Substitutions in a minibinder directed at an Acinetobacter DUF2262 domain-containing protein

The site considered here, on a DUF2262 domain-containing protein from Acinetobacter, poses a problem of mixed chemistry. It is built largely from strands, with adjoining loops, and sets acidic side chains among aromatic and aliphatic ones. A binder must cover the nonpolar surface while finding partners for the charged and polar groups that it takes out of water.

The target sequence, which may represent one domain of the protein, is: MNSEVMFNLLCISLFRDCYKQWDGAKLVMRHEILGEIALGEDGGEVHIPYYGSTVKINISSDEISFEEAVDVAASLVKCLEEFDTKAKLVAAQDLTDTYNDGWNEYDEVQEDGTLKEIFNPKLTPSEFIQKLTLLAVNVTGNTFDFFYDDESMFWGHSVVVSSMDGVAFTDTFAQIMG

The starting minibinder, 74 residues long, is: ESEQVREIREVAEAAVRESIDPADVFFIPLPPPSDDDRAELLAIVRAAREAASSSADLNPVLDGLETWLRRRPR

This is the structural model for those sequences.
């Protein structure tokens, strides 16, 4: 029996019991790269300063331990701008034609019930990227999901870019999610 | 009440009851509702926003629903 594993499991168990007893108390840990991690039932939450705003990083385990998922999240955050750039390219590759083929033109119901015709220009992939702002990343084990504000290009849905292989970033796709 | 209206109402009511996580909120893409259904759904979204009061975490979901309800394909 691995005594280090037993010690870690015991600490986690005692930590969760204390949290339940601390009516309304927040449990946190500190990380050299991620800063303060807010701990909850389903994992950890981190807020990273990014271009004058903040990006929320949600960390949960899947097939790997939470500590390993935290290490994966730290690897992401060290190079957040690089991964943001790559994810935006995946979004543009997968979704620019979709936007141009039906989402850019619509009728909009006004407050008085009348319809206003809206004709937005078709976008190049570069112009599509410029409308994306990173809001959050979910790190689930070694899977990333990047959530983008899209200036309502998809009518209130979210643009989501997934990497199924984490930092390797080779098994990727984008989709519209609501 | 159509099935589409019921499903959207249930999502809006759930958004009021619970914390909002974009990864946990999913809408099946549906055909645009009729004009009568759209007006009823907008009233439901407005009521949900008022019931949530000042919860900032709910506004993005409710804003997304309202944007979708006000737009129709050409």
């Amino acid at each position: 029996m691995n005594s280090e594993v037993m010690f870690n499991l015991l600490c986690i168990s005692l930590f969760r019991d204390c949290y339940k007893q601390w009516d309304g108390a927040k449990l946190v840990m500190r990380h050299e790269i991620l800063g303060e991690i807010a701990l909850g039932e389903d994992g950890g939450e981190v807020h990273i300063p990014y271009y004058g705003s903040t990006v929320k990083i949600n960390i949960s385990s899947d097939e790997i331990s939470f500590e390993e998922a935290v290490d994966v999240a730290a690897s992401l955050v060290k190079c957040l701008e690089e991964f943001d750039t790559k994810a935006k390219l995946v979004a543009a590759q997968d979704l620019t034609d979709t936007y141009n083929d039906g989402w850019n033109e619509y009728d909009e119901v006004q407050e008085d019930g009348t319809l206003k015709e809206i004709f937005n220009p078709k976008l190049t992939p570069s112009e599509f990227i410029q409308k994306l702002t990173l809001l959050a990343v979910n790190v689930t084990g070694n899977t990333f999901d990047f959530f983008y504000d899209d200036e309502s290009m998809f009518w209130g849905h979210s643009v989501v870019v997934s990497s199924m292989d984490g930092v390797a970033f080779t098994d990727t796709f984008a989709q519209i999610m609501g | 009440e159509s099935e589409q209206v019921r499903e959207i109402r249930e999502v809006a009511e759930a958004a009021v009851r619970e914390s909002i996580d974009p990864a946990d909120v999913f809408f099946i893409p549906l055909p645009p509702p009729s004009d009568d259904d759209r007006a009823e759904l907008l009233a439901i979204v407005r009521a949900a926003r008022e019931a949530a009061s000042s919860s900032a975490d709910l506004n993005p979901v409710l804003d997304g629903l309202e944007t979708w309800l006000r737009r129709r394909p050409r």

All structures and binding outcomes described here are computational estimates, and none has been measured. Each round alters the best design so far, termed the current lead, and is judged against it. Substitutions always refer to the binder. The starting design, which the prediction cannot place reliably on the target, is the first lead.

Round 1 tests R72F, and in this variant the predicted bond with the target is weaker than in the current lead. The substitution exchanges a flexible cation for an aromatic ring in the binder's C-terminal loop. Neither version has a dependable binding mode, so the loss cannot be traced to any contact. R72 is retained.

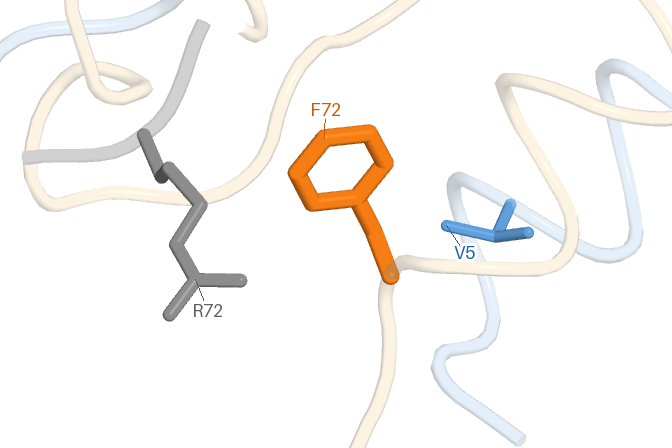
R72F near target V5, with the old binder laid onto the new pose; in the close-ups the old side chain is gray, the new one orange and target residues blue. Only one of the repeated predictions is pictured each time, with dashes for its possible hydrogen bonds; only those that persist from model to model count as bonds in the text.

In round 2, bearing the P73Y substitution, the binder is predicted to bind less strongly. Tyrosine removes the backbone restraint of proline in the same loop and adds a large polar ring. Greater flexibility could be a cost, but the complex is uncertain with either residue. P73 stays.

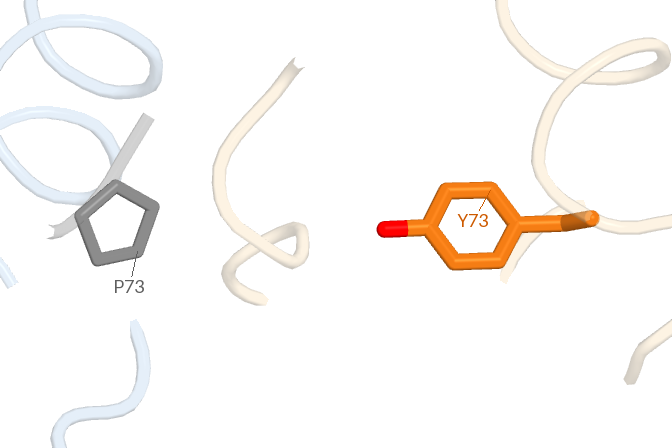
P73Y, with the old binder laid onto the new pose and no target residue close enough to be drawn.

Round 3 evaluates R71K, which hurts predicted binding. Lysine keeps the positive charge at this loop position but lacks the flat guanidinium group, which can donate several hydrogen bonds and stack against rings. Charge alone may therefore be insufficient, although no trustworthy pose supports that reading. The lead is unchanged.

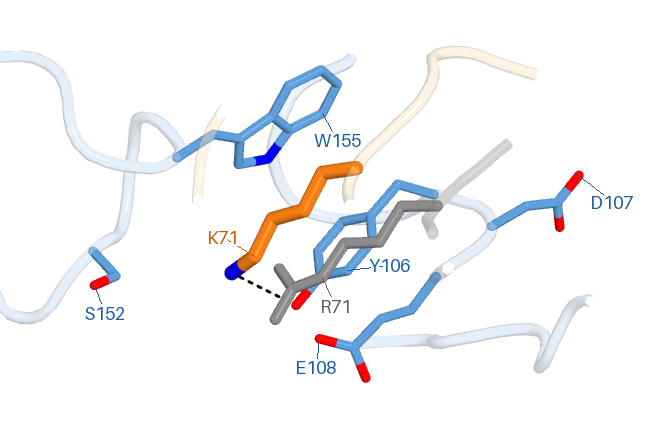
R71K, shown with target Y106, D107, E108, S152 and W155.

Under R70H+R74G, in round 4, the computed affinity moves downward. The pair removes one arginine from helix 4 and another from the C-terminus, lowering the positive charge available for an acidic site. The binder still has no settled position, and the effects of the two substitutions cannot be separated. Both are discarded.

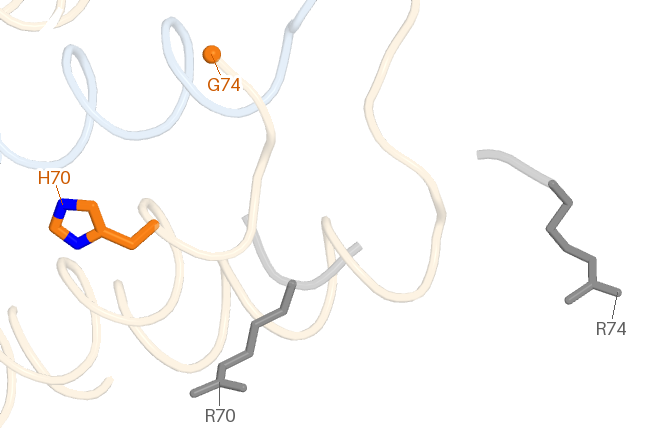
R70H+R74G, with the old binder laid onto the new pose and no target residue near enough to be drawn.

Round 5 introduces T67E, and the modelled bond with the target is weaker than in the current lead. A small neutral side chain in helix 4 becomes a longer, negatively charged one. Repulsion from the target's acidic groups is conceivable, but neither model is secure enough to show it. T67 is kept.

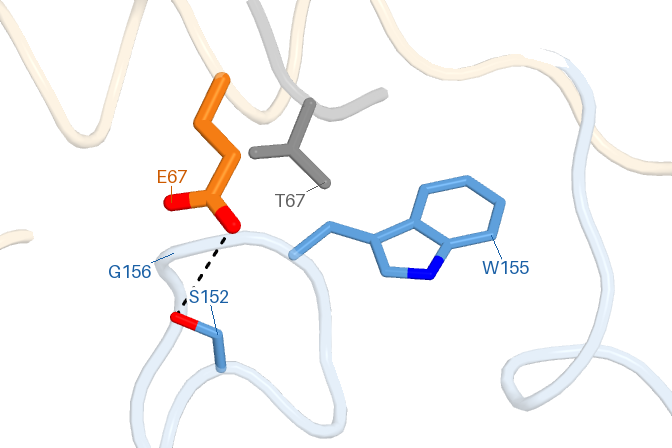
T67E, shown with target S152, W155 and G156.

With R71V, in round 6, the binder is expected to bind less strongly. Valine gives up the charge, reach and hydrogen bonding of arginine, and placement remains unresolved. Since lysine also falls short at this loop position, the results suggest a preference for arginine itself. The starting design remains the lead.

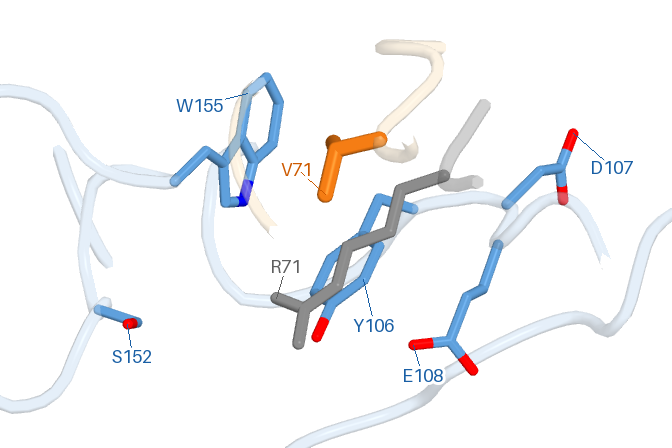
R71V, shown with target Y106, D107, E108, S152 and W155.

Round 7 examines A23E, which helps predicted binding. The binder now adopts a credible pose, yet the new glutamate, in helix 2, makes no consistent contact with the target. The contacts at this position thus leave the gain unexplained. In the new pose the binder's R74 lies against target strands, F26 rests on target M177, and the backbone at I28 and P29 hydrogen bonds to target H157. A23E is carried forward.

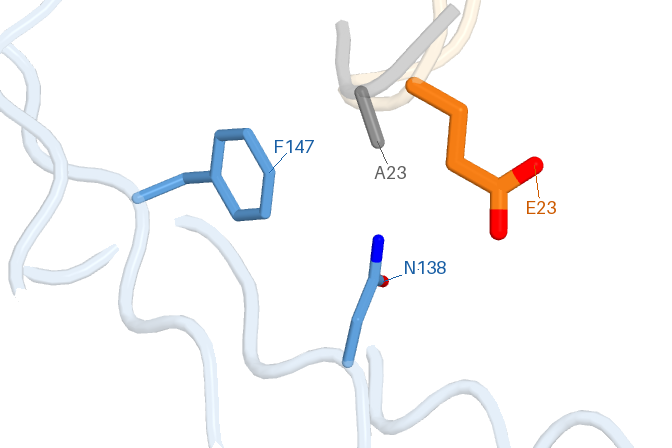
A23E, shown with target N138 and F147.

Under R74H, in round 8, the predicted affinity falls sharply. In the lead, the terminal arginine lies against target E105, Y106, E117 and F119 and forms salt bridges with D107 and E117. Histidine is shorter and mostly uncharged at neutral pH, and the variant can no longer be placed with confidence. A plausible inference is that this particular lead depends on those ion pairs to hold its tail in position. R74 is retained.

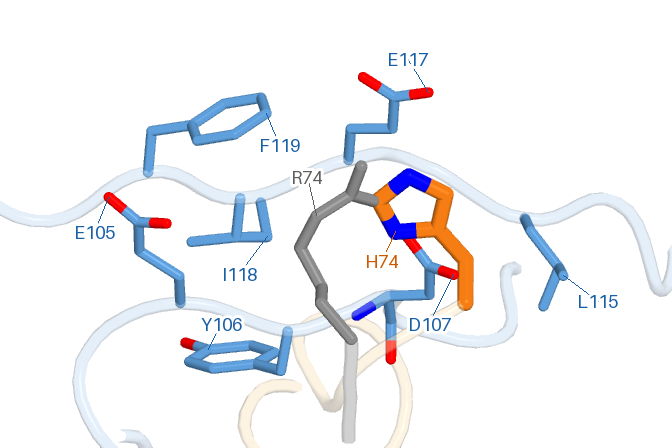
R74H, with the variant laid onto the earlier design's pose beside target E105, Y106, D107, L115, E117, I118 and F119.

Round 9 tests F26S, and the computed bond with the target is far weaker than in the current lead. The phenylalanine, in helix 2, rests on target M177, a favorable pairing of an aromatic ring with a thioether side chain. With serine the defined pose is lost. In this background the small hydroxyl side chain apparently gains nothing to offset the missing nonpolar contact, and F26 stays.

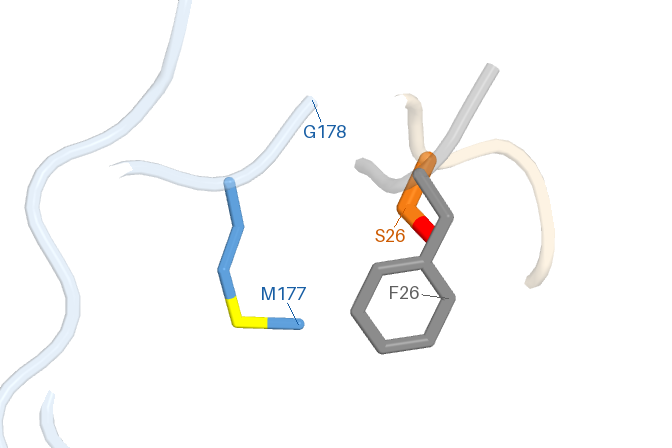
F26S, shown with target M177 and G178.

Bearing L58R+R74H, in round 10, the binder is predicted to bind more strongly. Loop position 58 has no persistent target contact as either leucine or arginine. H74 covers the same target residues as R74 did (E105, Y106, E117 and F119), but in place of the salt bridges it hydrogen bonds to D107 and to the backbone of Y106. The pose also shifts. Binder E23 now meets target K56 and F147, and binder D24 forms a salt bridge with K56, while I28 and P29 lose their contacts with target H157.

Because R74H alone is strongly unfavorable on the same lead, L58R evidently changes how the histidine is tolerated. It may act through the binder's conformation or by restoring positive charge, but the contacts do not reveal how, and L58R is not tested alone. Both substitutions enter the lead.

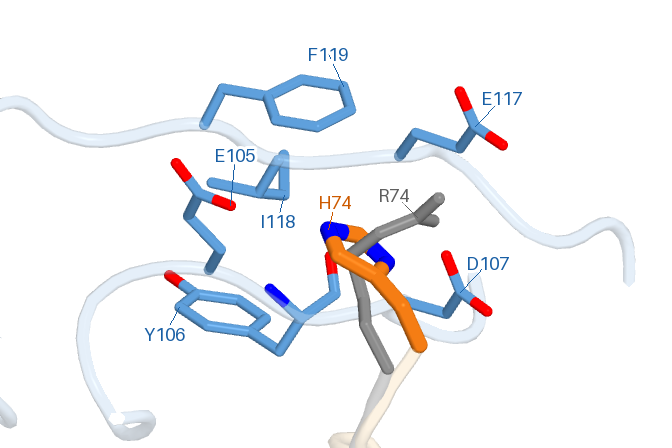
R74H, shown with target E105, Y106, D107, E117, I118 and F119.

Round 11 evaluates P73S, which greatly hurts predicted binding. In the lead, the proline ring of this loop residue sits against target W155, whereas the serine variant has no reliable pose. Proline probably both supplies a compact nonpolar surface for the indole and restrains the tail next to H74. That would also fit the earlier loss with tyrosine, which offers a ring but no such restraint. P73 is kept.

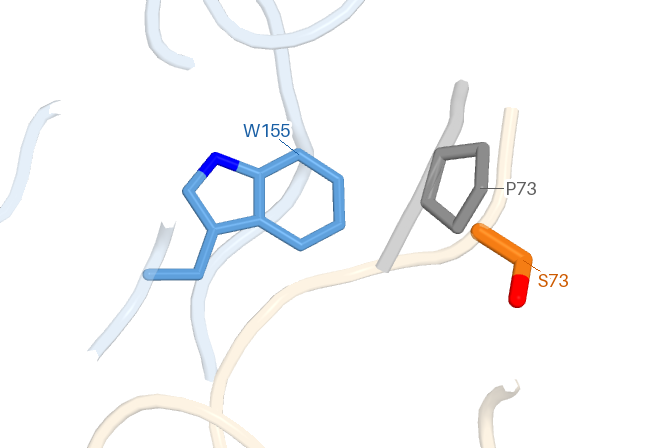
P73S, with the variant laid onto the earlier design's pose beside target W155.

Under I28L, in round 12, the computed affinity is essentially unchanged. The isoleucine, in the loop after helix 2, only grazes target S3. The leucine variant instead makes a main-chain hydrogen bond with target G178. The two side chains are similar in size and polarity, and the new bond does not involve either of them, which is consistent with a neutral result. The lead keeps I28.

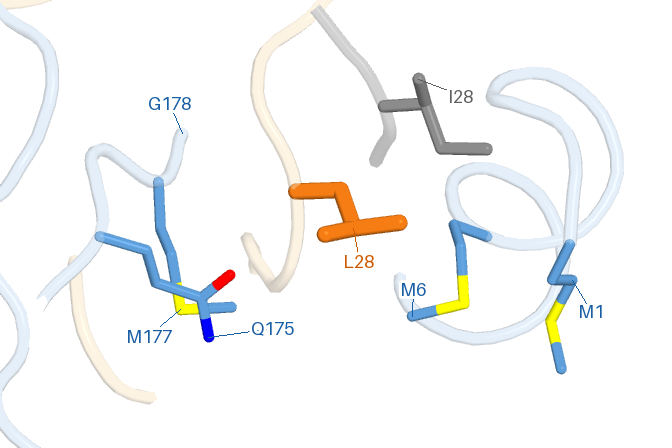
I28L, shown with target M1, M6, Q175, M177 and G178.

Round 13 introduces V25M, and the predicted bond with the target is stronger than in the current lead. The valine in helix 2 has no lasting target contact, while the longer, more flexible methionine just reaches target S158 and G178. The pose shifts again, and the salt bridge between binder D24 and target K56 is lost. Such light contacts hardly account for the gain, which may owe more to a reseating of the helix. V25M is carried forward.

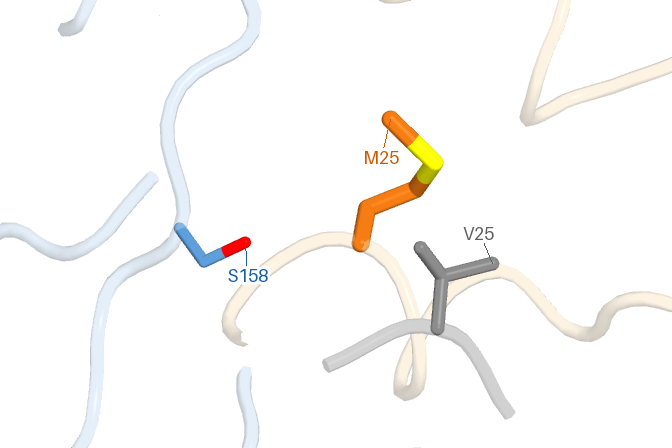
V25M near target S158, with the old binder laid onto the new pose.

With I28L+P29A, in round 14, the binder is expected to bind less strongly. Both loop positions merely brush target G178, before and after the change, and binder R72 gains a contact with target D107, so the contacts do not explain the decline. Loss of proline's rigidity is a possible cause, given that I28L was neutral earlier. That comparison used a different lead, however, so P29A cannot be singled out. Neither substitution is kept.

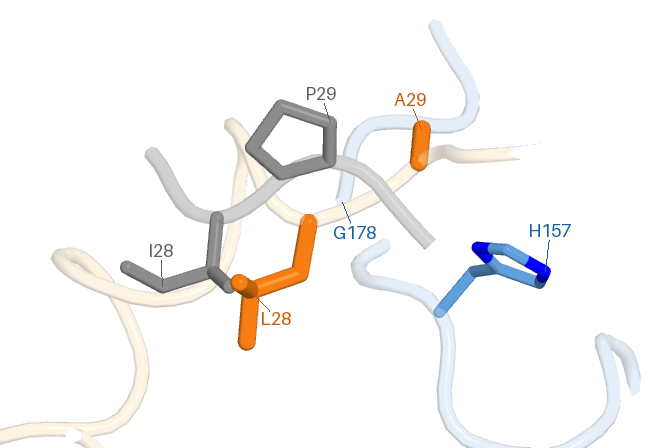
I28L+P29A, shown with target H157 and G178.

Round 15 returns to F26S, which helps predicted binding. In the current lead, F26 lies against target F147, V160 and M177. Serine gives up V160 but stays in contact with F147 and M177, hydrogen bonds to target S158, and forms a main-chain hydrogen bond with G178. The neighboring binder residue F27 also comes to rest on M177.

The same substitution was strongly unfavorable in round 9, before the lead acquired L58R, R74H and V25M and shifted its pose. It seems that helix 2 is now seated where a small side chain can find polar partners while F27 takes over some of the nonpolar packing. F26S joins the lead.

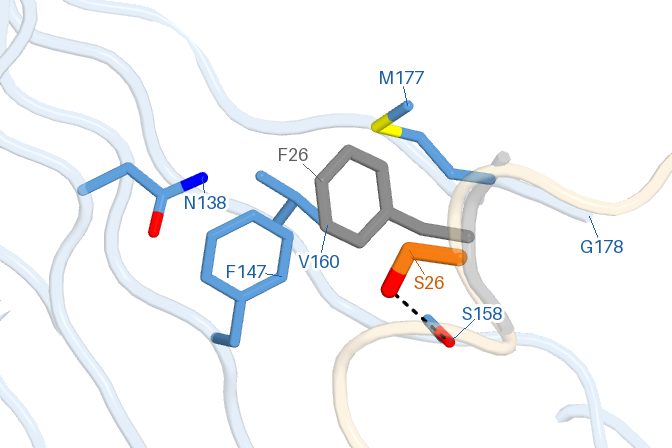
F26S, shown with target N138, F147, S158, V160, M177 and G178.

Under H74F, in round 16, the predicted affinity drops steeply. The terminal histidine contacts target E105, Y106, E117 and F119 and hydrogen bonds to D107, and with phenylalanine the complex loses its defined arrangement. Phenylalanine keeps a flat ring but has no side-chain donor for the surrounding carboxylates. Arginine and histidine each have one and each supports a pose in the appropriate background, so polar bonding here appears necessary, though round 8 shows that it is not always sufficient. H74 is retained.

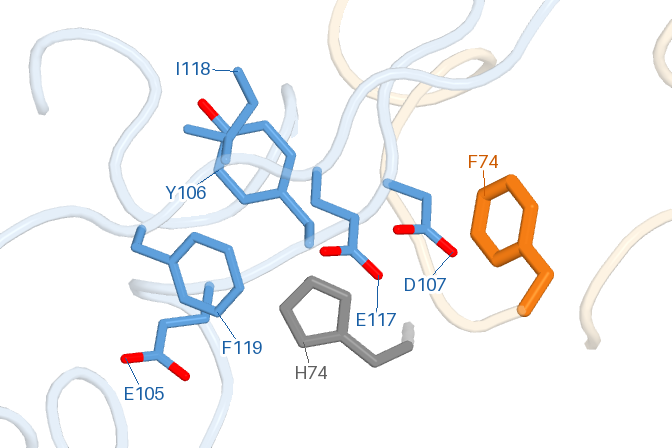
H74F, with the variant laid onto the earlier design's pose beside target E105, Y106, D107, E117, I118 and F119.

The best design overall is the lead from round 15, A23E+V25M+F26S+L58R+R74H. It is predicted to bind far better than the starting design, and its interface is modelled with confidence.

Its sequence is: ESEQVREIREVAEAAVRESIDPEDMSFIPLPPPSDDDRAELLAIVRAAREAASSSADRNPVLDGLETWLRRRPH

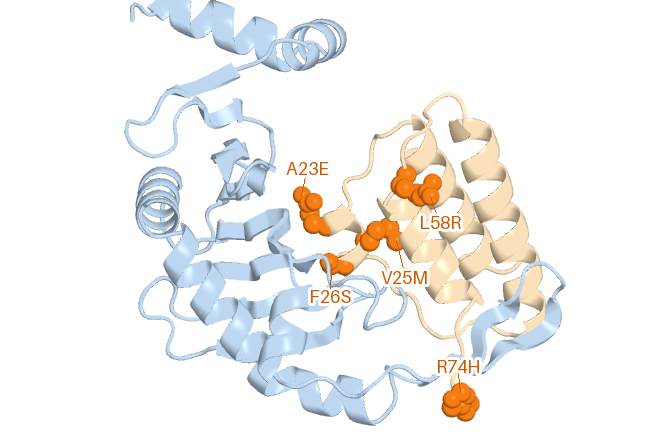
The whole final complex, with the target pale blue, the binder pale orange and the side chains that differ from the start as orange spheres.

The predictions favor a binder that holds this target in two places. The first engages the end of helix 4 and the C-terminal loop. Arginine is preferred at binder position 71, where it forms a salt bridge with target E108, hydrogen bonds to Y106 and the S152 backbone, and lies against W155. Position 73 favors proline against W155, and position 74 a flat, polar side chain able to bond with D107. Binder T67 also rests on W155, and the main chain of W68, R70 and R72 hydrogen bonds to that of target W155, V109 and D107, respectively.

The second engages helix 2 and its flanking loops. Acidic residues at binder positions 21 and 23 pair with target K56, a small hydroxyl at 26 bonds to S158, and an aromatic ring at 27 covers F147 and M177. Methionine at 25 and arginine at 58 belong to the favored combination despite making little or no direct contact.

The predictions disfavor replacing R71 or P73, placing a purely nonpolar ring at 74, and, on less secure structural evidence, introducing an aromatic ring at 72 or an acid at 67. Binder E66 already lies close to the like charge of target E111, an untested liability. Finally, the preferences for S26 and H74 emerge only alongside other substitutions, so each needs reassessment whenever the rest of the binder changes.